A binder for this site on the RNA 2',3'-cyclic phosphodiesterase of Candidatus Parvarchaeota has to cover hydrophobic side chains that lie among acidic and basic ones. Burying the former is favorable, but any polar group covered along with them loses its water and needs a new partner. The site spans two helices and their adjoining loops, and the starting design, a 91-residue minibinder, meets it mainly with its second and third helices.

Target sequence: MKRLFIALEIPEKEKEVLNKVSNEIAKSLHGTFVDKDKMHVTVRFLGDTSIEEERIKNAIETINEGFRREIKIQGLDAFYRDGSPSVLFFRVATDLSDVNLTLSKLLGIKAEKDFHPHVTVCRLKEENNVESIKEKYSDFSLSFTSKGLALFDSDFKSYRRIIGP

Starting binder sequence: MRRRREEELLLILAILFKFIRFLARRRRSSSSGYERFLDEAEESMSGDFSDELIYLFARFFIRVQTLAENGTSPEEITRIIQRELFEEMER

Predicted starting complex, target first:
């Protein structure tokens, strides 16, 4: 069973910077922290899709021909479940809605309702107070130029790139 | 054959110019705004357009937004898109 997703890769230098921040956060939060090598900006999750790989390739290549976009990371935020923070992440301030929508149209799938690009820091299972951490890093910023979309298969141990730059 | 392709490219260009103006006026991003332009493009490209033209539109739609996000002025985006789309016509 495949867990396919389409994402923007983060260059190694910038992953090092993000990882240093994550390691500082890990000193005061309990959770499952994302390994540096797995840091990315998800654009579309596909899962175990029946979409032909050639169709996915054509869509990615089409978008990549027009796409040389600066990706701006600004601060931290969290997703909440039942009133408690469940995922802490770096905010992606760059608008990627056009990319998500265009990709969905080219793949013949329904547009995502609440597309919210981010770089996951950690998953939280226990009650945590993330508000002080969000405030501490509210001025954190980092930018990089994206090389474009890539297709990955996520197994539980590593992400394997299938298509992309 | 050549006349039909020119009409298709002029239609793509018209939609892209509307999109450039939309980007120049907005204060914040809106996925519903993008969806409207994509739906308009699909409606305008009904039936008679090849898949290649649909992919070409998608490429330039992303290109326009990428130039805007990188700080390119609407006037310069217009010139770039006109040049690049006409270059595609000559292929």
């Amino acid at each position: 069973m495949k867990r396919l997703f389409i994402a923007l890769e983060i260059p190694e230098k910038e992953k090092e910077v993000l990882n240093k921040v994550s390691n500082e956060i890990a000193k005061s939060l309990h959770g499952t922290f994302v390994d540096k090598d797995k840091m990315h900006v998800t654009v579309r999750f596909l899962g175990d899709t029946s979409i032909e790989e050639e169709r996915i390739k054509n869509a990615i290549e089409t978008i990549n021909e027009g796409f040389r976009r600066e990706i701006k990371i600004q601060g931290l935020d969290a997703f909440y479940r039942d009133g408690s923070p469940s995922v802490l992440f770096f905010r992606v301030a760059t608008d990627l809605s056009d990319v998500n929508l265009t990709l969905s149209k080219l793949l013949g799938i329904k547009a995502e309702k609440d597309f919210h690009p981010h770089v996951t820091v950690c998953r939280l299972k226990e009650e945590n107070n993330v508000e002080s951490i969000k405030e501490k890093y509210s001025d954190f910023s980092l930018s990089f130029t994206s090389k474009g979309l890539a297709l990955f298969d996520s197994d539980f141990k590593s992400y394997r790139r299938i298509i992309g730059p | 054959m050549r006349r039909r392709r020119e009409e298709e490219l002029l239609l793509i260009l018209a939609i892209l110019f509307k999109f450039i103006r939309f980007l120049a006026r907005r204060r914040r991003s809106s996925s519903s705004g993008y969806e409207r332009f994509l739906d308009e493009a699909e409606e305008s490209m009904s039936g008679d357009f090849s898949d290649e033209l649909i992919y070409l539109f998608a490429r330039f739609f992303i290109r326009v937004q990428t130039l805007a996000e990188n700080g390119t002025s609407p006037e310069e985006i217009t010139r770039i898109i006109q040049r690049e789309l006409f270059e595609e016509m000559e292929r």

All structures and binding outcomes here are computed, not measured. Each round alters the working design, the best binder so far, and is compared with it. Residues belong to the binder unless identified as the target's.

## Round 1: Tyr55→Gly and Asn70→Ser

Both positions lie on helix 3. Tyr55 packs against the target's Asn58, Thr62 and Leu106, while Asn70 hydrogen-bonds to the backbone of target Arg68. According to the structural model, the pair of changes decreases binding.

Gly55 only grazes target Thr62, and Ser70 finds no lasting partner. Lost packing, the lost hydrogen bond and glycine's poor helix propensity could all contribute. The working design stands.

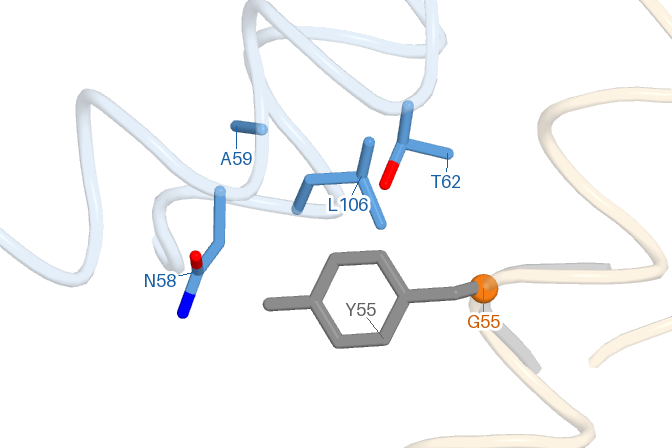
Tyr55→Gly near target Asn58, Thr62 and Leu106, with the old side chain in gray, the new in orange and target residues in blue. In every panel, a dashed line is a polar contact in that particular model; the discussion ignores those that don't recur across predictions.

## Round 2: Tyr55→Arg and Thr66→Ser

Tyr55 now changes together with Thr66, a helix 3 residue that packs on target Arg68 and Arg69 and hydrogen-bonds to the latter and to the backbone of target Gly66. Following these changes, predicted binding is essentially unaltered.

Arg55 makes only glancing contact with the tyrosine's partners. Ser66 keeps the threonine's hydrogen bonds and adds one to the backbone of target Arg68, so a gain may be offsetting a loss. Neither change is kept.

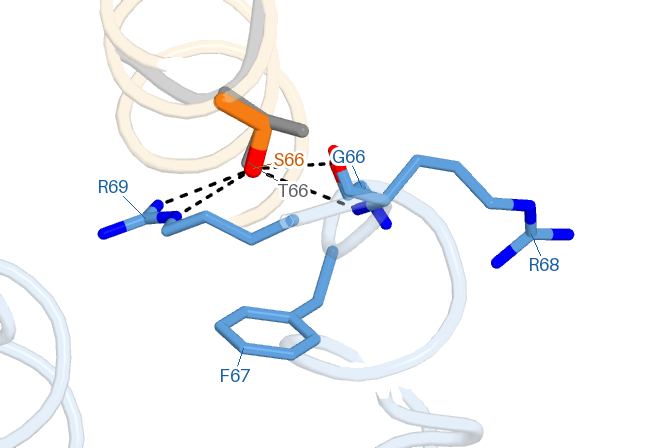
Thr66→Ser beside target Gly66, Phe67, Arg68 and Arg69.

## Round 3: Ser29→Ile and Phe61→Tyr

Ser29, in the loop before helix 2, hydrogen-bonds to target Asp95. Phe61, on helix 3, lightly brushes target Asp98 and Thr102. Modelled engagement of the target by this variant wanes sharply.

Ile29 cannot make the serine's bond, and Tyr61 has no stable target contact. Tyr34 also gives up its bond to target Asp95 and finds target Thr102 instead, suggesting a wider disturbance. The two changes cannot be separated here, and both are dropped.

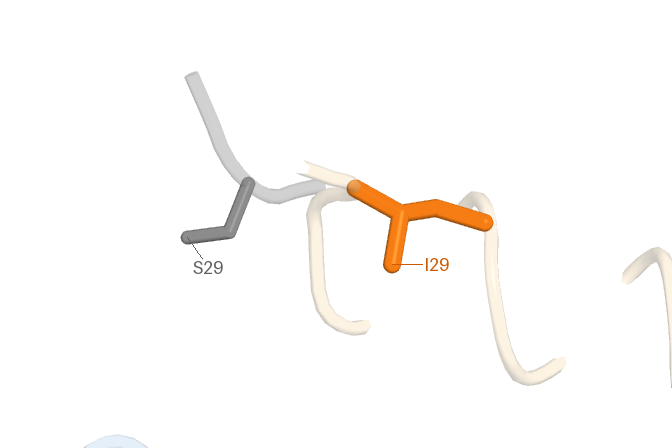
Ser29→Ile, with the old binder laid onto the new pose and no target residue near enough to draw.

## Round 4: Leu38→Tyr and Arg59→Asn

Leu38 of helix 2 rests on target Leu101 and Lys105, and Arg59 of helix 3 forms a salt bridge with target Glu65. Together, these changes are predicted to strongly disfavor binding.

Tyr38 adds a hydrogen bond to target Thr102, and Asn59 trades the salt bridge for a bond to the backbone of target Thr62. The pose shifts, however, and helix 3 loses its contacts with target Gly66. The new bonds probably cannot repay the poorer overall fit, and the variant is discarded.

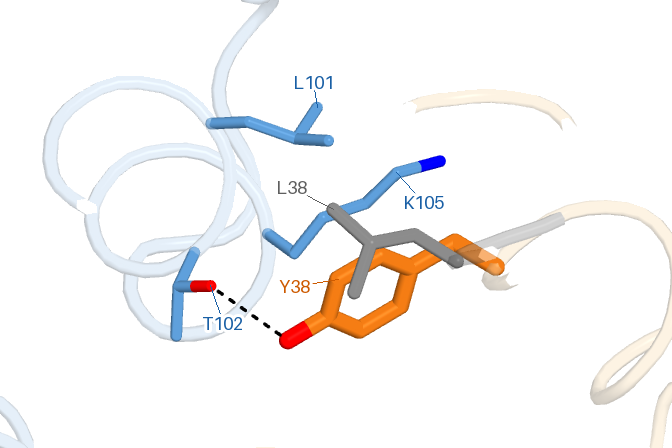
Leu38→Tyr against target Leu101, Thr102 and Lys105.

## Round 5: Ser31→Arg

Ser31, on helix 2, scarcely reaches target Ser97 and Leu101. Its replacement by arginine is expected to raise affinity.

Arg31 packs on both residues and hydrogen-bonds to target Asn100 and the backbone of target Glu112. Arginine probably suits this spot because its hydrocarbon stem can lie on the leucine while its guanidinium tip reaches more distant acceptors. This variant becomes the working design.

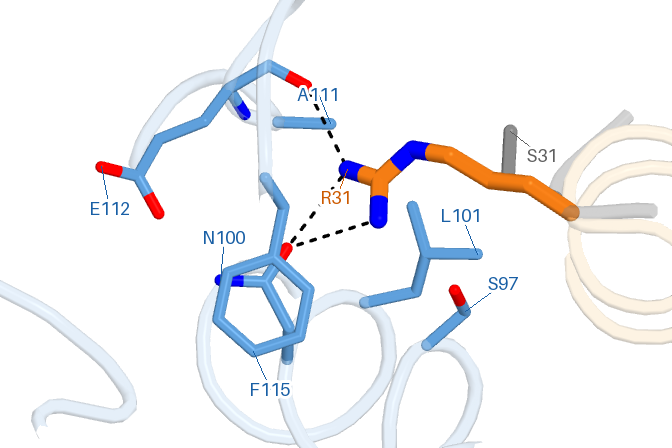
Ser31→Arg among target Ser97, Asn100, Leu101 and Glu112.

## Round 6: Tyr55→Arg

This change returns alone, replacing the ring that covers target Asn58, Thr62 and Leu106. According to the structural model, it decreases binding.

Arg55 packs only on target Thr62, and a flexible, charged chain is probably a poor cover for the leucine. The neutral result in round 2 may reflect compensation by Ser66, although the working design also differed then. Tyr55 stays.

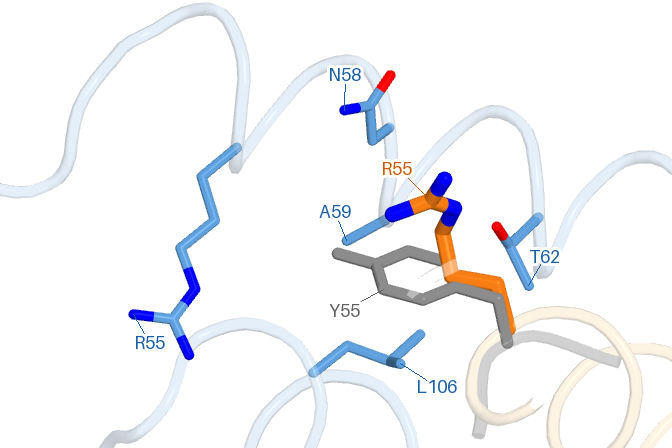
Tyr55→Arg near target Arg55, Asn58, Thr62 and Leu106.

## Round 7: Glu69→Gln

Glu69, on helix 3, packs against target Arg69 but sits close to the like charge of target Asp95. Following the change, predicted binding is about the same.

Gln69 retains the packing and hydrogen-bonds to the backbone of target Asp95. Relief from repulsion may be balanced by weaker attraction to the target's arginine. The change is not adopted in this round.

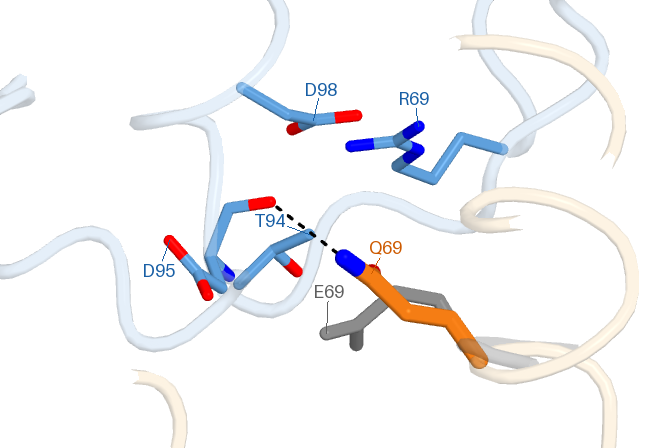
Glu69→Gln beside target Arg69, Asp95 and Asp98.

## Round 8: Phe61→Tyr

This change adds just a hydroxyl to a ring in faint contact with target Asp98 and Thr102. The variant's computed engagement of the target falls steeply.

Tyr61 packs on target Asp98, and Thr66 loses contact with target Phe67, but these small differences do not explain so large an effect. One possibility is that the hydroxyl is buried without a partner. Phe61 is retained.

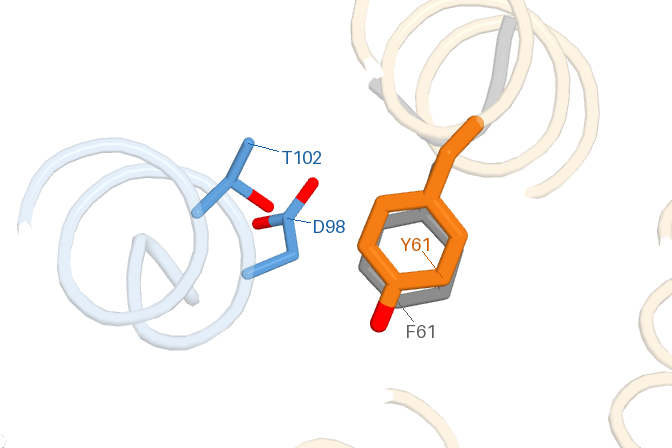
Phe61→Tyr next to target Asp98 and Thr102.

## Round 9: Tyr55→His

A smaller ring replaces the tyrosine lying on target Asn58, Thr62 and Leu106. The change has a roughly neutral influence on predicted binding.

His55 loses the asparagine but holds the threonine and leucine, suggesting that a flat ring over those two supplies most of what this position offers. The working design keeps its tyrosine.

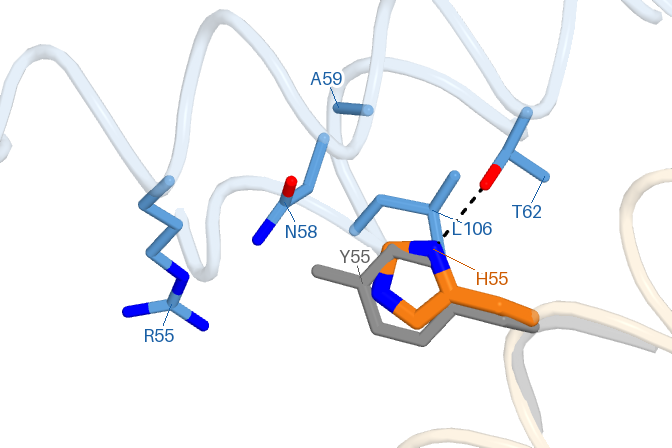
Tyr55→His near target Asn58, Thr62 and Leu106.

## Round 10: Tyr55→Arg and Phe61→Tyr

This round alters both the ring on target Asn58, Thr62 and Leu106 and the ring bordering target Asp98 and Thr102. The combination is expected to lower affinity greatly.

Arg55 again packs only on target Thr62, while Tyr61 stays in marginal contact. Each change is unfavorable alone, and neither appears to rescue the other. Both are rejected.

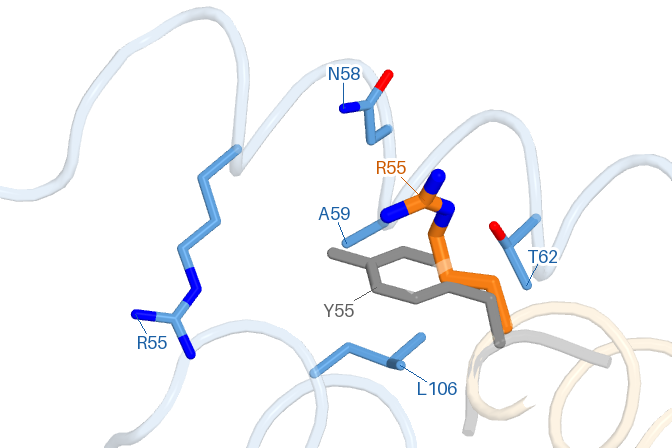
Tyr55→Arg with target Arg55, Asn58, Thr62 and Leu106.

## Round 11: Arg59→Glu and Ile62→Thr

Arg59 pairs with target Glu65. Ile62, one turn further along helix 3, nestles among target Ile63, Phe67, Asp98, Val99 and Thr102. According to the structural model, these changes decrease binding severely.

No reliable pose emerges, so new contacts cannot be assigned. Glu59 would face a like charge, and Thr62 would bring a smaller, polar side chain to a largely hydrophobic pocket. Either could be responsible, and neither is kept.

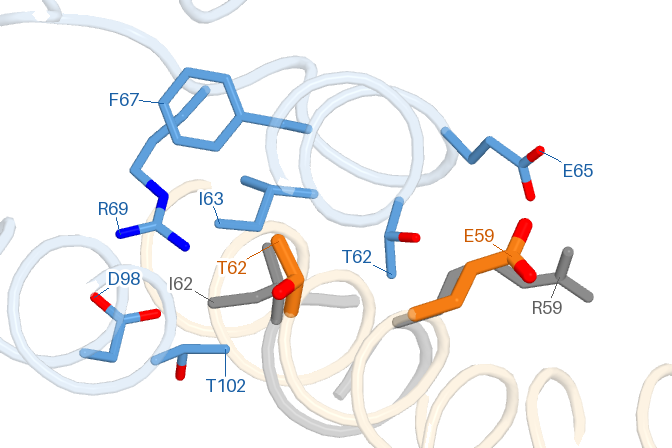
Ile62→Thr and Arg59→Glu, laid onto the earlier design's pose, near target Ile63, Glu65, Phe67 and Thr102.

## Round 12: Arg28→Lys

Arg28 lies in the loop before helix 2 and has no persistent target contact. Following the change, predicted binding is virtually unaltered.

Lys28 is equally unengaged, as befits a charge-preserving swap outside the interface. The working design stands.

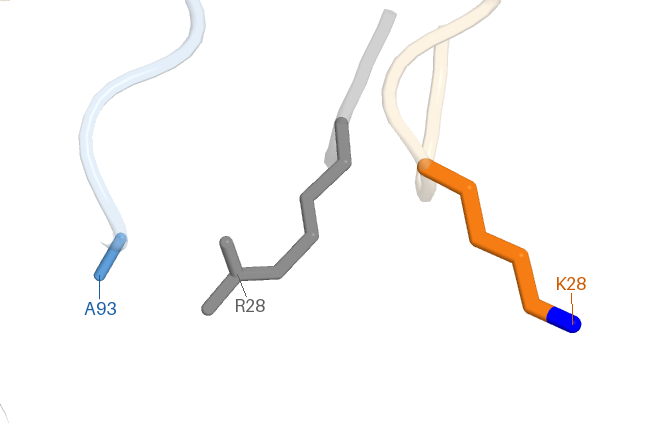
Arg28→Lys in the vicinity of target Ala93.

## Round 13: Arg31→Ile and Ile62→Met

Arg31 packs on target Ser97 and Leu101 and bonds to target Asn100 and Glu112, while Ile62 fills the pocket beside target Phe67. Modelled engagement by this variant weakens greatly.

Ile31 keeps the packing but cannot form the hydrogen bonds. Met62 remains in the pocket yet misses target Phe67, and neighboring helix 3 contacts slip. Both lost polar bonds and altered shape may matter, and the variant is set aside.

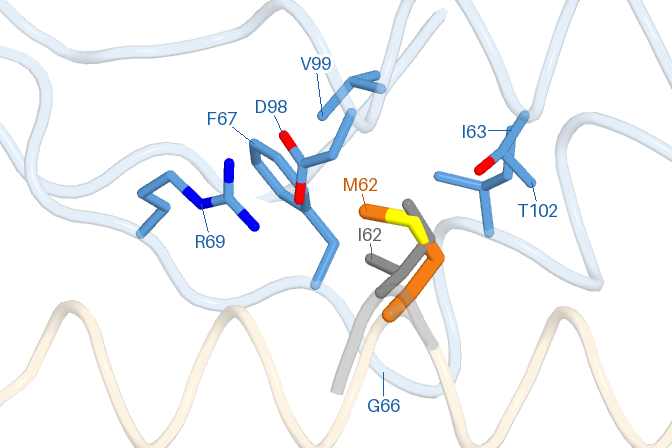
Ile62→Met among target Ile63, Phe67, Val99 and Thr102.

## Round 14: Tyr34→Lys

Tyr34, on helix 2, hydrogen-bonds to target Asp95 and packs against it and target Ser97 and Asp98. The change is predicted to have little influence on binding.

Lys34 forms a salt bridge with target Asp95, bonds to target Ser97 and still packs on target Asp98. This acidic patch seems to accept a long cation about as readily as a phenol. Tyr34 remains.

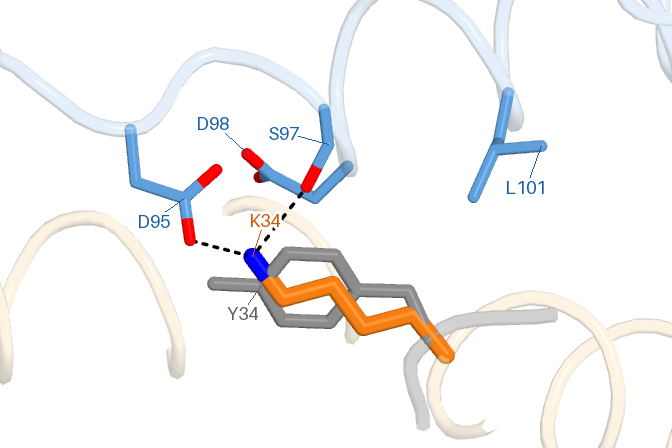
Tyr34→Lys facing target Asp95, Ser97 and Asp98.

## Round 15: Gln65→Asn and Glu69→Gln

Gln65, on helix 3, packs on target Arg69 and Asp98, and Glu69 lies against the same arginine, near target Asp95. The two changes are expected to raise affinity.

The shorter Asn65 hydrogen-bonds to target Asp98, and Gln69 again bonds to the backbone of target Asp95. Because Gln69 alone is neutral, the gain probably comes from Asn65 or from the two acting together. Both enter the working design.

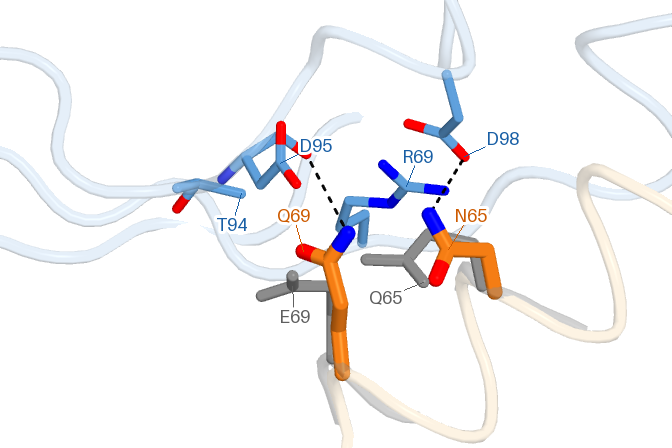
Glu69→Gln and Gln65→Asn beside target Arg69, Asp95 and Asp98.

## Round 16: Arg59→Tyr

Arg59 both packs against target Glu65 and pairs with its charge. According to the structural model, tyrosine here decreases binding.

Tyr59 packs on target Glu65 and Gly66 but forms no salt bridge. With no accompanying change, this result suggests that charge pairing is worth more here than added packing. Arg59 stays.

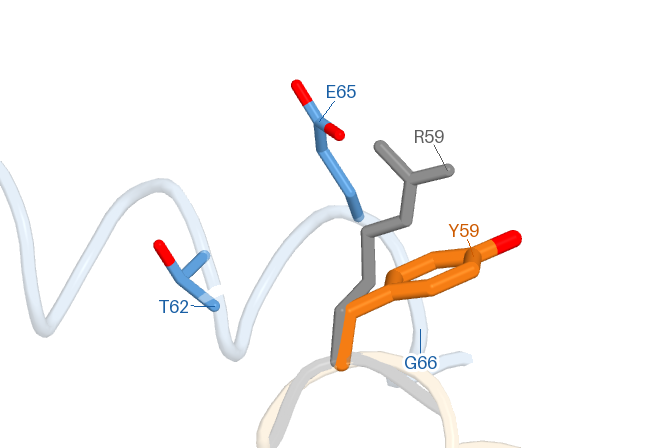
Arg59→Tyr near target Thr62, Glu65 and Gly66.

## Round 17: Tyr34→His and Phe61→Tyr

Tyr34 bonds to target Asp95 and now spans target Ser97, Asp98 and Leu101, while Phe61 skims target Asp98 and Thr102. Following these changes, predicted binding is reduced.

His34 packs only on target Asp98, and Tyr61 still makes little contact. The loss is milder than with Tyr61 alone, though the working design has since changed and the contacts offer no explanation. Neither change is kept.

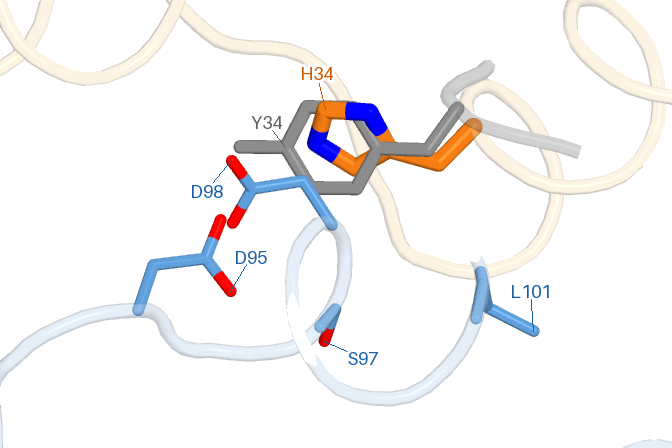
Tyr34→His near target Asp95, Ser97, Asp98 and Leu101.

## What the target favors

The best design is that of round 15, carrying Ser31→Arg, Gln65→Asn and Glu69→Gln. Its interface is modelled with confidence, and it is predicted to bind far better than the starting design.

Final binder sequence: MRRRREEELLLILAILFKFIRFLARRRRSSRSGYERFLDEAEESMSGDFSDELIYLFARFFIRVNTLAQNGTSPEEITRIIQRELFEEMER

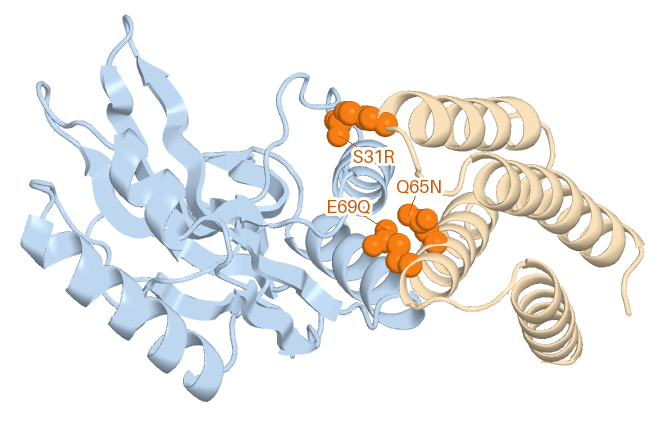
The final complex, with the target in pale blue, the binder in pale orange and side chains that differ from the start as orange spheres.

The predictions favor hydrophobic packing bordered by well-placed polar groups. Ile62 occupies the central pocket and Leu38 covers target Leu101. Variants replacing either fare much worse, though always with a second change. Position 55 prefers a ring, tyrosine or histidine, over target Thr62 and Leu106.

Around this core, the models favor arginine at 31, reaching target Asn100 and Glu112, and arginine at 59, paired with target Glu65. The patch around target Asp95 and Asp98 suits hydrogen-bond donors: tyrosine or lysine at 34, and asparagine at 65 alongside glutamine at 69. Thr66 bonds to the target's Gly66 backbone and Arg69, while Asp39 and Glu42 pair with target Lys105, an arrangement no round tests.

The predictions argue against removing the positive charge at 59, giving up the ring at 55, and placing tyrosine at 61, where every variant carrying it loses ground despite that position's slight contact with the target.